User: What chemical problem does this site on an RNA-binding protein from Gemmatimonadota pose for an antibody Fv?

Advisor: Its mostly helical surface mixes methionines and other hydrophobic side chains with polar groups and charges of both signs. A binder has to cover the oily parts without burying the polar ones unpartnered. All structures and binding changes here come from computation, not measurement.

User: Here are the sequences.

Target: MPNGPDSPERLADLLTQFLKRSGIDARVKQAAVLEQWGALVGPQIAAVTRPLSITEDGTLFVAVRSHTWMSELTMMERELLASINRITGDKPIHRLRWTLMR

Starting Fv: VH: EVQLVESGGALVQPGRSLRLSCAASGFTFSNDIMHWVRQAPGKGLEWVSGIIGNGNLAGYADSVKGRFTISRDNAKNSLYLQVNSLRAEDTALYYCVKTVLNPDGEDPYDGVFQYWGQGTLVTVSS VL: DIVMTQFPLSLPVTPGEPASISCRSSQSLVLSEGVSYLDWYLQKPGQSPQLLIYLGSNRASGVPDRFSGSGSGTDFTLKISRVEAEDVGVYYCMQTLRGRTFGQGTRLEIK

A model of the two together, with the target as the first chain:
């Protein structure tokens, strides 16, 4: 009886729909960027950066090791965003903002 | 000593393609971010494209996006620019440019565009 | 996009006299740490560009101390305390904060 009104699969469906309607699901997919950073940007960039936070309007703040890397990564921002957004679904990251690591 | 030697520039008709090359020596090529910068005759400098050390991320100026492709072969210490669908406004001297990545320690910023080749001339004319 | 504007576009000077070149950006080139993302380059006649100043005011290796960079925010100045004949060429500023954009260049000539 997997499709009964109280089955675990039915409850999971209702929970998924609730999270999507409330916008929590999209926000969770955005936040996964922080956990999957290395896979999204590759090892060279991951070694010199640390993702900090994502605002509701889709701004991702990233700490970077040096002035040189900051300048280089800003030149490739569009392509970097495309890599990051492989996992964000309906609520993409729209822009990067950089700061230097301390 | 760092050396960057460009080649592949030619006189071509609009709509044709060329492959520009840059032979690099005197440094560990795979560690450094490489760029192409161009200069139209009698004009200023314009950044064209850049590529990170392992080749997995590249950027392009809007004026060349979709027509130009930057690539590198780290085994051959070579940087490339495939220039397709050439237009008259692409006529320029194309420079290969190296940045210096942050070396170990203190304030070692050596400038973004530290070493430049001599350039290879692309002329697009009917 | 950040627009870089240089002035003057042409600068005739007498050897031994000072020279000053201005560069203005359409947006601030300073992050919260006070560092200016602005470089200066010199292209001598028939040569490739060479770096003079990086991050607003730091002289690149081998650049004589008669060259100095100053300014912050949107207004930057390159100064040459005593112009020499080998200083002839075109000077470019370049912002490095968001992508890379050159100014139009300032041609320095001996009068």
């Amino acid at each position: 009886m997997p499709n009964g009104p109280d089955s675990p699969e039915r409850l999971a469906d209702l929970l998924t729909q609730f999270l999507k309607r409330s916008g929590i699901d999209a926000r969770v997919k955005q936040a996964a960027v922080l956990e999957q950073w290395g896979a999204l940007v590759g090892p060279q960039i991951a070694a010199v950066t640390r993702p900090l936070s994502i605002t509701e309007d889709g701004t991702l703040f990233v700490a970077v090791r040096s002035h040189t890397w900051m300048s280089e990564l800003t030149m490739m921002e569009r392509e970097l965003l495309a890599s990051i957004n492989r996992i964000t679904g309906d609520k993409p990251i729209h822009r990067l903002r950089w700061t230097l690591m301390r | 000593e760092v050396q960057l030697v460009e080649s592949g520039g030619a006189l071509v008709q609009p709509g044709r393609s060329l492959r520009l090359s840059c032979a690099a020596s005197g440094f560990t090529f795979s560690n450094d971010i490489m760029h192409w910068v161009r200069q139209a005759p009698g004009k200023g400098l314009e950044w064209v494209s850049g590529i990170i050390g392992n080749g997995n991320l590249a950027g392009y100026a809007d004026s060349v996006k979709g027509r130009f492709t930057i690539s590198r072969d780290n085994a051959k210490n070579s940087l490339y620019l495939q220039v397709n669908s050439l237009r008259a406004e692409d006529t320029a001297l194309y420079y290969c440019v190296k940045t210096v990545l942050n070396p170990d320690g203190e304030d070692p910023y050596d400038g973004v565009f530290q070493y430049w080749g001599q350039g290879t001339l692309v002329t697009v004319s009917s | 996009d950040i627009v870089m504007t240089q002035f003057p576009l042409s600068l005739p000077v007498t050897p031994g006299e000072p020279a000053s070149i201005s560069c203005r950006s359409s947006q601030s080139l300073v992050l919260s740490e006070g560092v200016s993302y602005l470089d200066w380059y010199l292209q001598k006649p028939g040569q490739s560009p060479q770096l003079l100043i990086y991050l607003g005011s730091n002289r690149a290796s081998g650049v004589p101390d008669r060259f100095s960079g100053s300014g912050s925010g949107t207004d930057f100045t390159l100064k040459i305390s005593r112009v020499e004949a080998e200083d002839v060429g075109v000077y470019y500023c370049m912002q490095t904060l968001r992508g890379r954009t050159f100014g139009q260049g300032t041609r320095l000539e001996i009068k």

Numbering is sequential along each chain. Binder residues carry VH or VL, and the rest are the target's. Each candidate is made from, and compared with, the incumbent, the best design so far. What does VL G99S do in CDR-L3?

Advisor: It gives a predicted loss. The glycine backbone hydrogen-bonds to T74, whereas serine gives up that bond and only grazes M75.

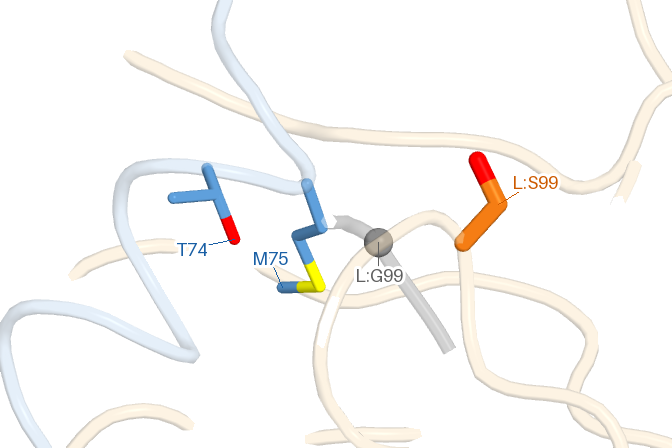
VL G99S beside target T74 and M75, with the old side chain gray, the new one orange and target residues blue. In every panel, a dashed line is a polar contact in that particular model; only those that persist from model to model count as bonds in the text.

User: And VL G99E?

Advisor: This is also a predicted loss. The T74 bond disappears again, as does the salt bridge from VH D62 to R78. Since small and large replacements both suffer, the loop may depend on glycine's backbone freedom.

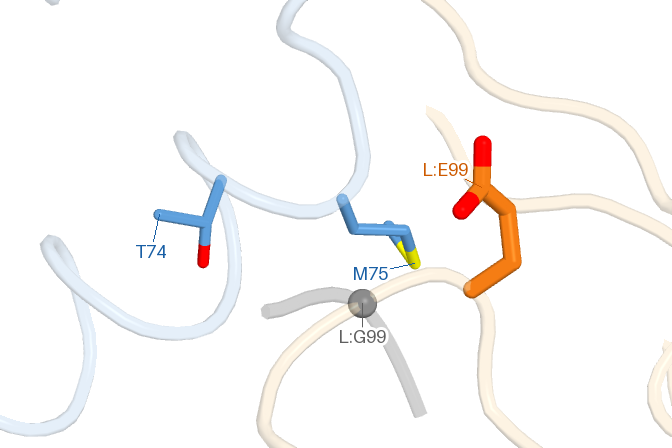
VL G99E with target T74 and M75.

User: What about VH N102D in CDR-H3?

Advisor: A predicted gain makes this the incumbent. Either residue only brushes S66, so direct contacts don't explain it. Elsewhere, backbone hydrogen bonds form from VH G111 to T68 and VL G99 to S71, while the VH D62 bridge and VL L55's contact with H67 go. Added negative charge may suit nearby R65.

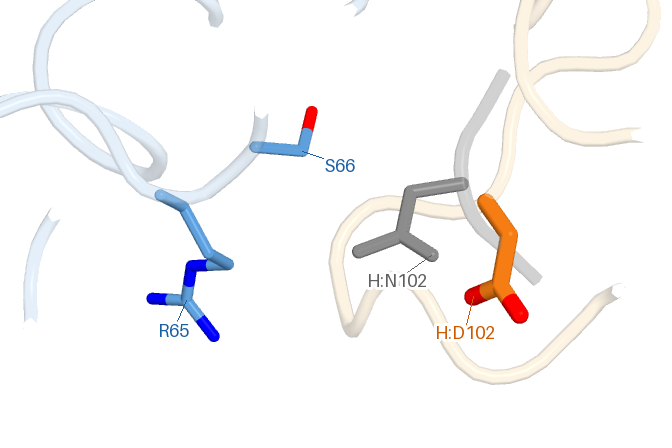
VH N102D with target R65 and S66.

User: Next door, how does VH L101P fare?

Advisor: The result is a predicted loss. Leucine rests against T68 and W69, but proline holds no lasting contact, and VH D104 loses its salt bridge to R65.

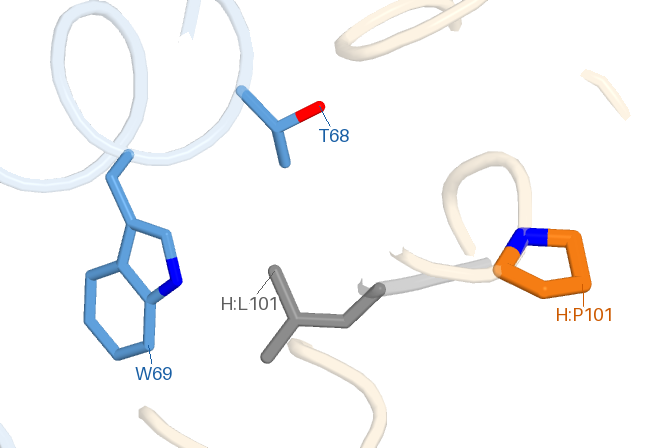
VH L101P with target T68 and W69.

User: And VH L101F?

Advisor: Phenylalanine brings a predicted loss too. It keeps W69 but lets go of T68, suggesting that leucine's branched shape fits better than a flat ring.

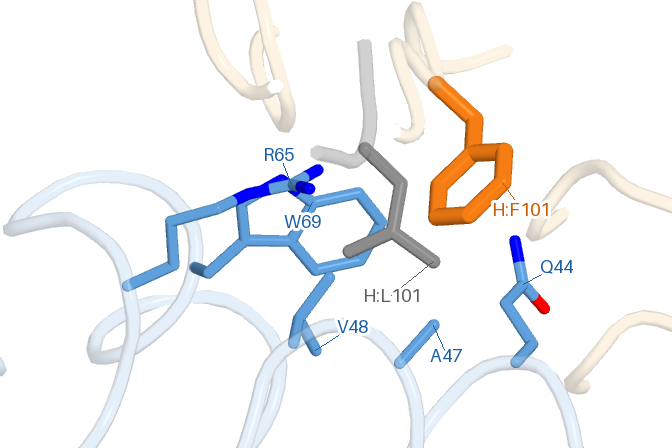
VH L101F, the old binder overlaid on the new pose, with target Q44, A47, V48, R65 and W69.

User: What happens with VH A58H in CDR-H2?

Advisor: It comes out as a predicted loss. Alanine lightly touches M76 and E79. Histidine leans on E79, but VH N54 loses its backbone hydrogen bond to Q44, perhaps because the added bulk shifts the loop.

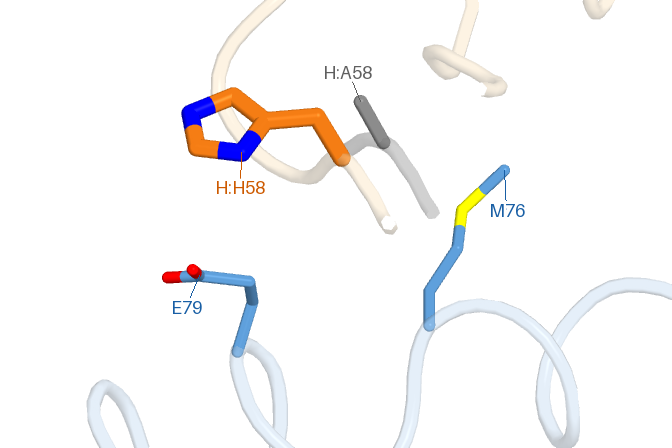
VH A58H with target M76 and E79.

User: And its neighbor, VH L57F?

Advisor: That is a predicted gain, and it joins VH N102D in the incumbent. Leucine lies against I45, M76, E79 and L80. Phenylalanine keeps these and reaches V41 and S83, while the VH A58 backbone gains a hydrogen bond to E79. The ring probably fills this largely hydrophobic hollow between helices more completely.

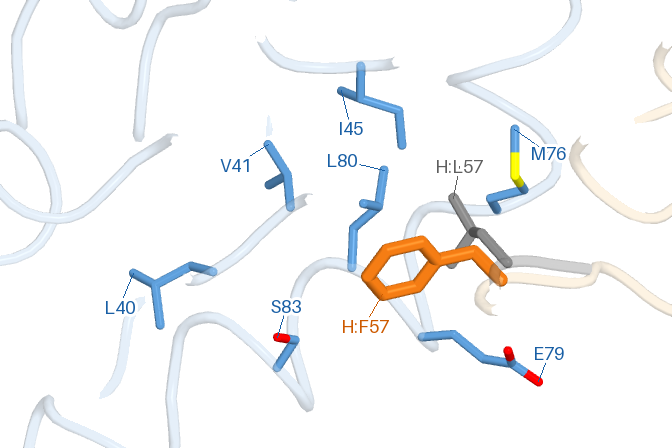
VH L57F with target L40, V41, I45, M76, E79, L80 and S83.

User: On that background, what does VH A58Q do?

Advisor: It causes a large predicted loss. The backbone bond to E79 disappears, and glutamine merely skims M76 and E79. Together with the histidine result, this suggests the position needs to stay small.

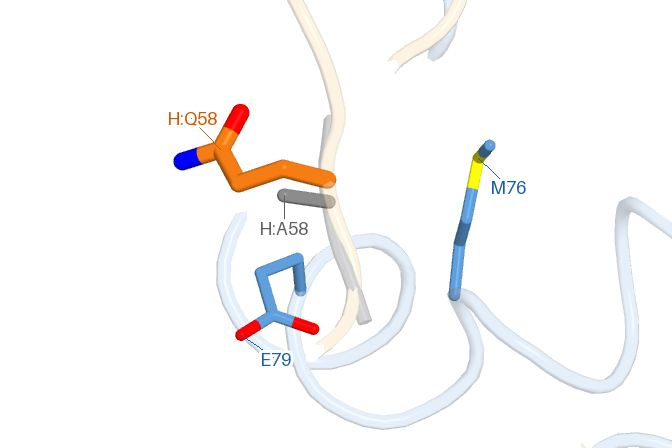
VH A58Q with target M76 and E79.

User: Back in CDR-H3, what about VH D110E?

Advisor: The mutation yields a predicted loss. Aspartate hardly meets S66 and T68, whereas the longer glutamate hydrogen-bonds to both and presses against T68. These contacts don't explain the outcome, though stripping water from a carboxylate might cost more than the bonds repay.

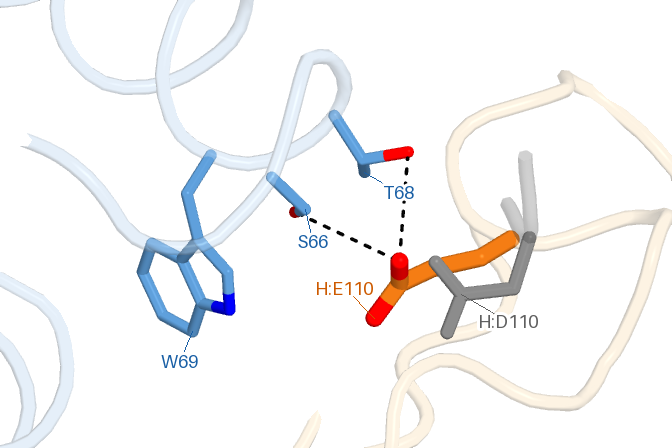
VH D110E with target S66, T68 and W69.

User: How about VH P108D in the same loop?

Advisor: Here there is a predicted gain, and the candidate becomes the incumbent. Proline makes no stable contact. Aspartate settles against S66 and H67 and hydrogen-bonds to the backbone of H67 and T68. It plausibly caps the start of that helix, where exposed backbone NH groups welcome a carboxylate.

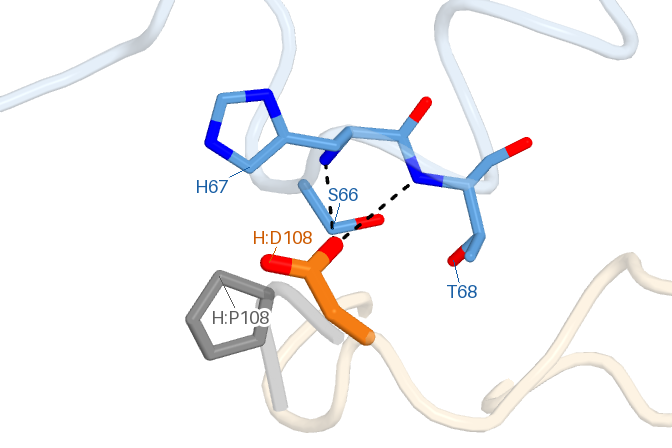
VH P108D with target S66, H67 and T68.

User: What does VH G59H do in CDR-H2?

Advisor: The predicted loss is large. Glycine only grazes M75 and M76, while histidine lies against M75 and hydrogen-bonds to its backbone and to E79. However, VH F57 loses M76, and both VH I52 and VH D102 lose W69. The new ring may wedge the surrounding interface apart.

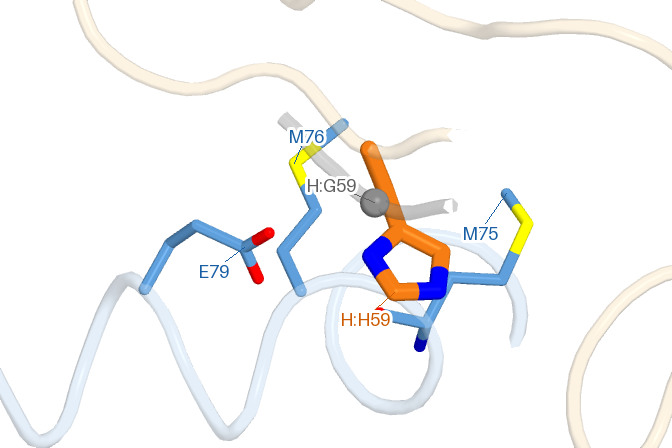
VH G59H with target M75, M76 and E79.

User: And VL L31Y in CDR-L1?

Advisor: Predicted binding is essentially unchanged, so the incumbent stays. Tyrosine keeps leucine's contact with M70, reaches W98 and hydrogen-bonds to its backbone. The contacts don't show why this extra reach earns nothing.

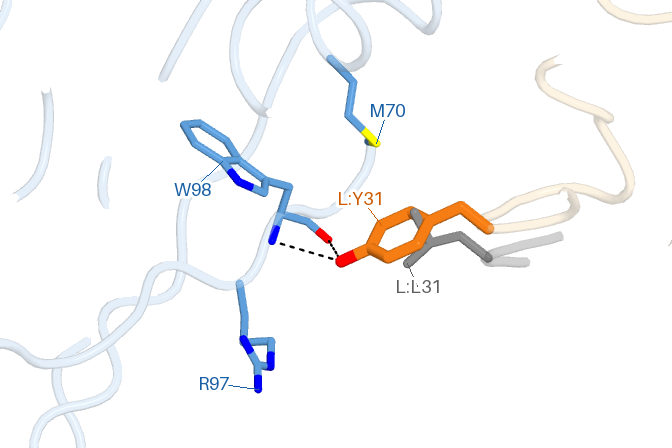
VL L31Y with target M70, R97 and W98.

User: What of VL V35T, in that loop too?

Advisor: A predicted loss follows. Both residues touch H67, but VH D108 loses its bonds to the H67 and T68 backbone. Swapping a methyl for a hydroxyl may disturb that neighboring arrangement.

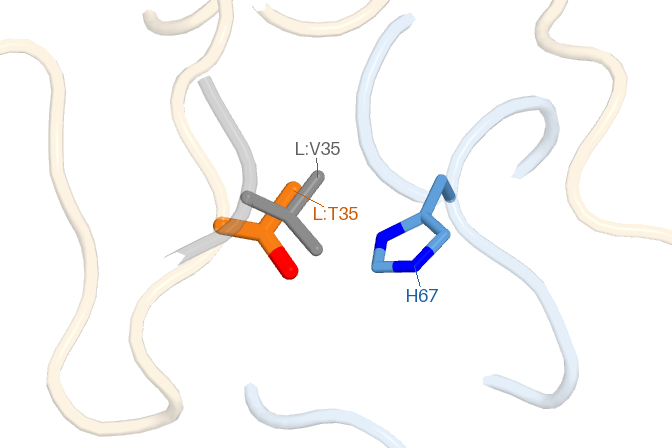
VL V35T with target H67.

User: How does VH I33V do in CDR-H1?

Advisor: There is no appreciable predicted change, and isoleucine stays. Valine retains E72 but no longer reaches W69. Backbone bonding to Q44 passes from VH N31 to VH S30 and VH N54, which may compensate.

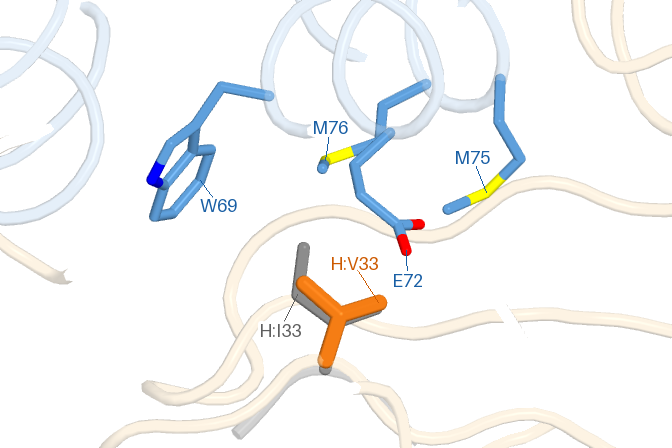
VH I33V with target W69, E72, M75 and M76.

User: And VH L101A in CDR-H3?

Advisor: Alanine produces a predicted loss. Leucine by now touches T68, W69 and E72, and the short methyl holds none of them. VH D108's bonds to the target backbone also vanish. Given proline and phenylalanine's results, both reach and shape seem to matter here.

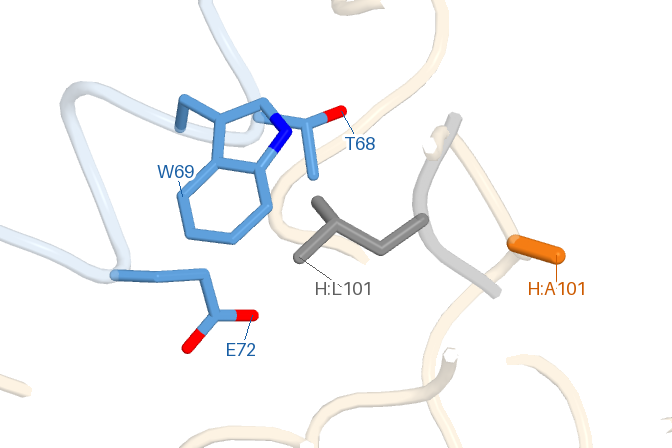
VH L101A with target T68, W69 and E72.

User: What about VH F57M in CDR-H2?

Advisor: It leads to a large predicted loss. Methionine keeps I45, M76, E79 and L80 but misses V41 and S83, and VH A58's bond to E79 goes. New polar contacts to Q44, R78 and T74 elsewhere apparently cannot make up for that. Methionine covers the same residues leucine did, supporting the idea that this hollow prefers a broad ring.

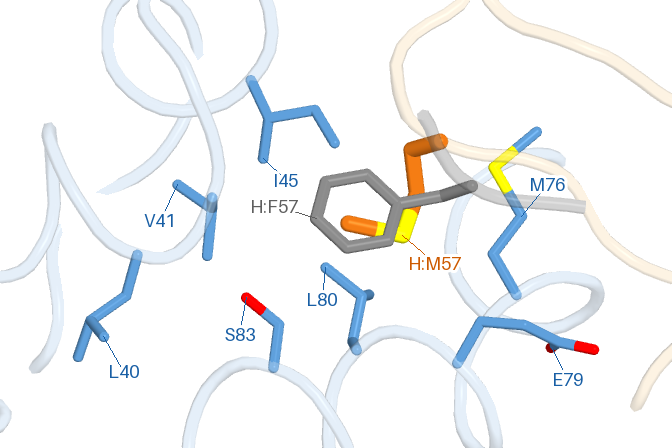
VH F57M with target L40, V41, I45, M76, E79, L80 and S83.

User: Which design comes out best overall?

Advisor: The one carrying VH L57F + VH N102D + VH P108D. It shows a large predicted gain over the start, with a confidently modelled interface.

Final Fv: VH: EVQLVESGGALVQPGRSLRLSCAASGFTFSNDIMHWVRQAPGKGLEWVSGIIGNGNFAGYADSVKGRFTISRDNAKNSLYLQVNSLRAEDTALYYCVKTVLDPDGEDDYDGVFQYWGQGTLVTVSS VL: DIVMTQFPLSLPVTPGEPASISCRSSQSLVLSEGVSYLDWYLQKPGQSPQLLIYLGSNRASGVPDRFSGSGSGTDFTLKISRVEAEDVGVYYCMQTLRGRTFGQGTRLEIK

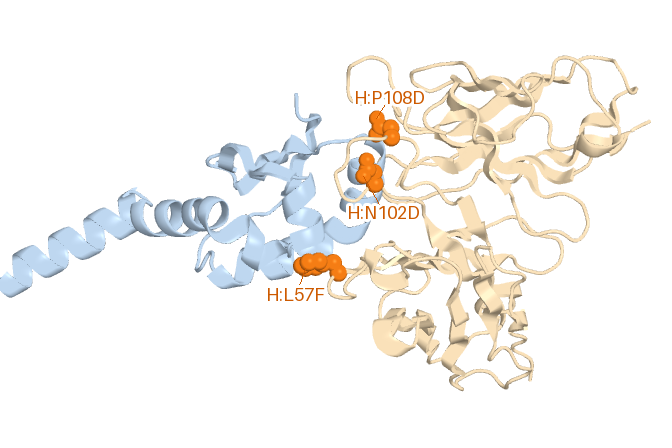
The whole final complex, with the target pale blue, the binder pale orange and side chains that differ from the start as orange spheres.

User: So what does this target want from a binder?

Advisor: The predictions favor an aromatic ring at VH 57 in the hollow lined by V41, I45, M76 and L80, and leucine at VH 101 against W69. They favor aspartate at VH 108, facing the H67 and T68 backbone, and at VH 102, for less certain reasons. Around these, VH H35 and VL R100 pair with E72, VL Y37 with H67 and VL T96 with S71, though no candidate tests those positions.

They also favor keeping alanine at VH 58, glycine at VH 59 and VL 99, valine at VL 35 and aspartate at VH 110. VL 31 and VH 33 tolerate the swaps tried. The main things to avoid are bulk just after VH 57, reshaping VH 101, and added hydrogen bonds that come at the expense of existing packing.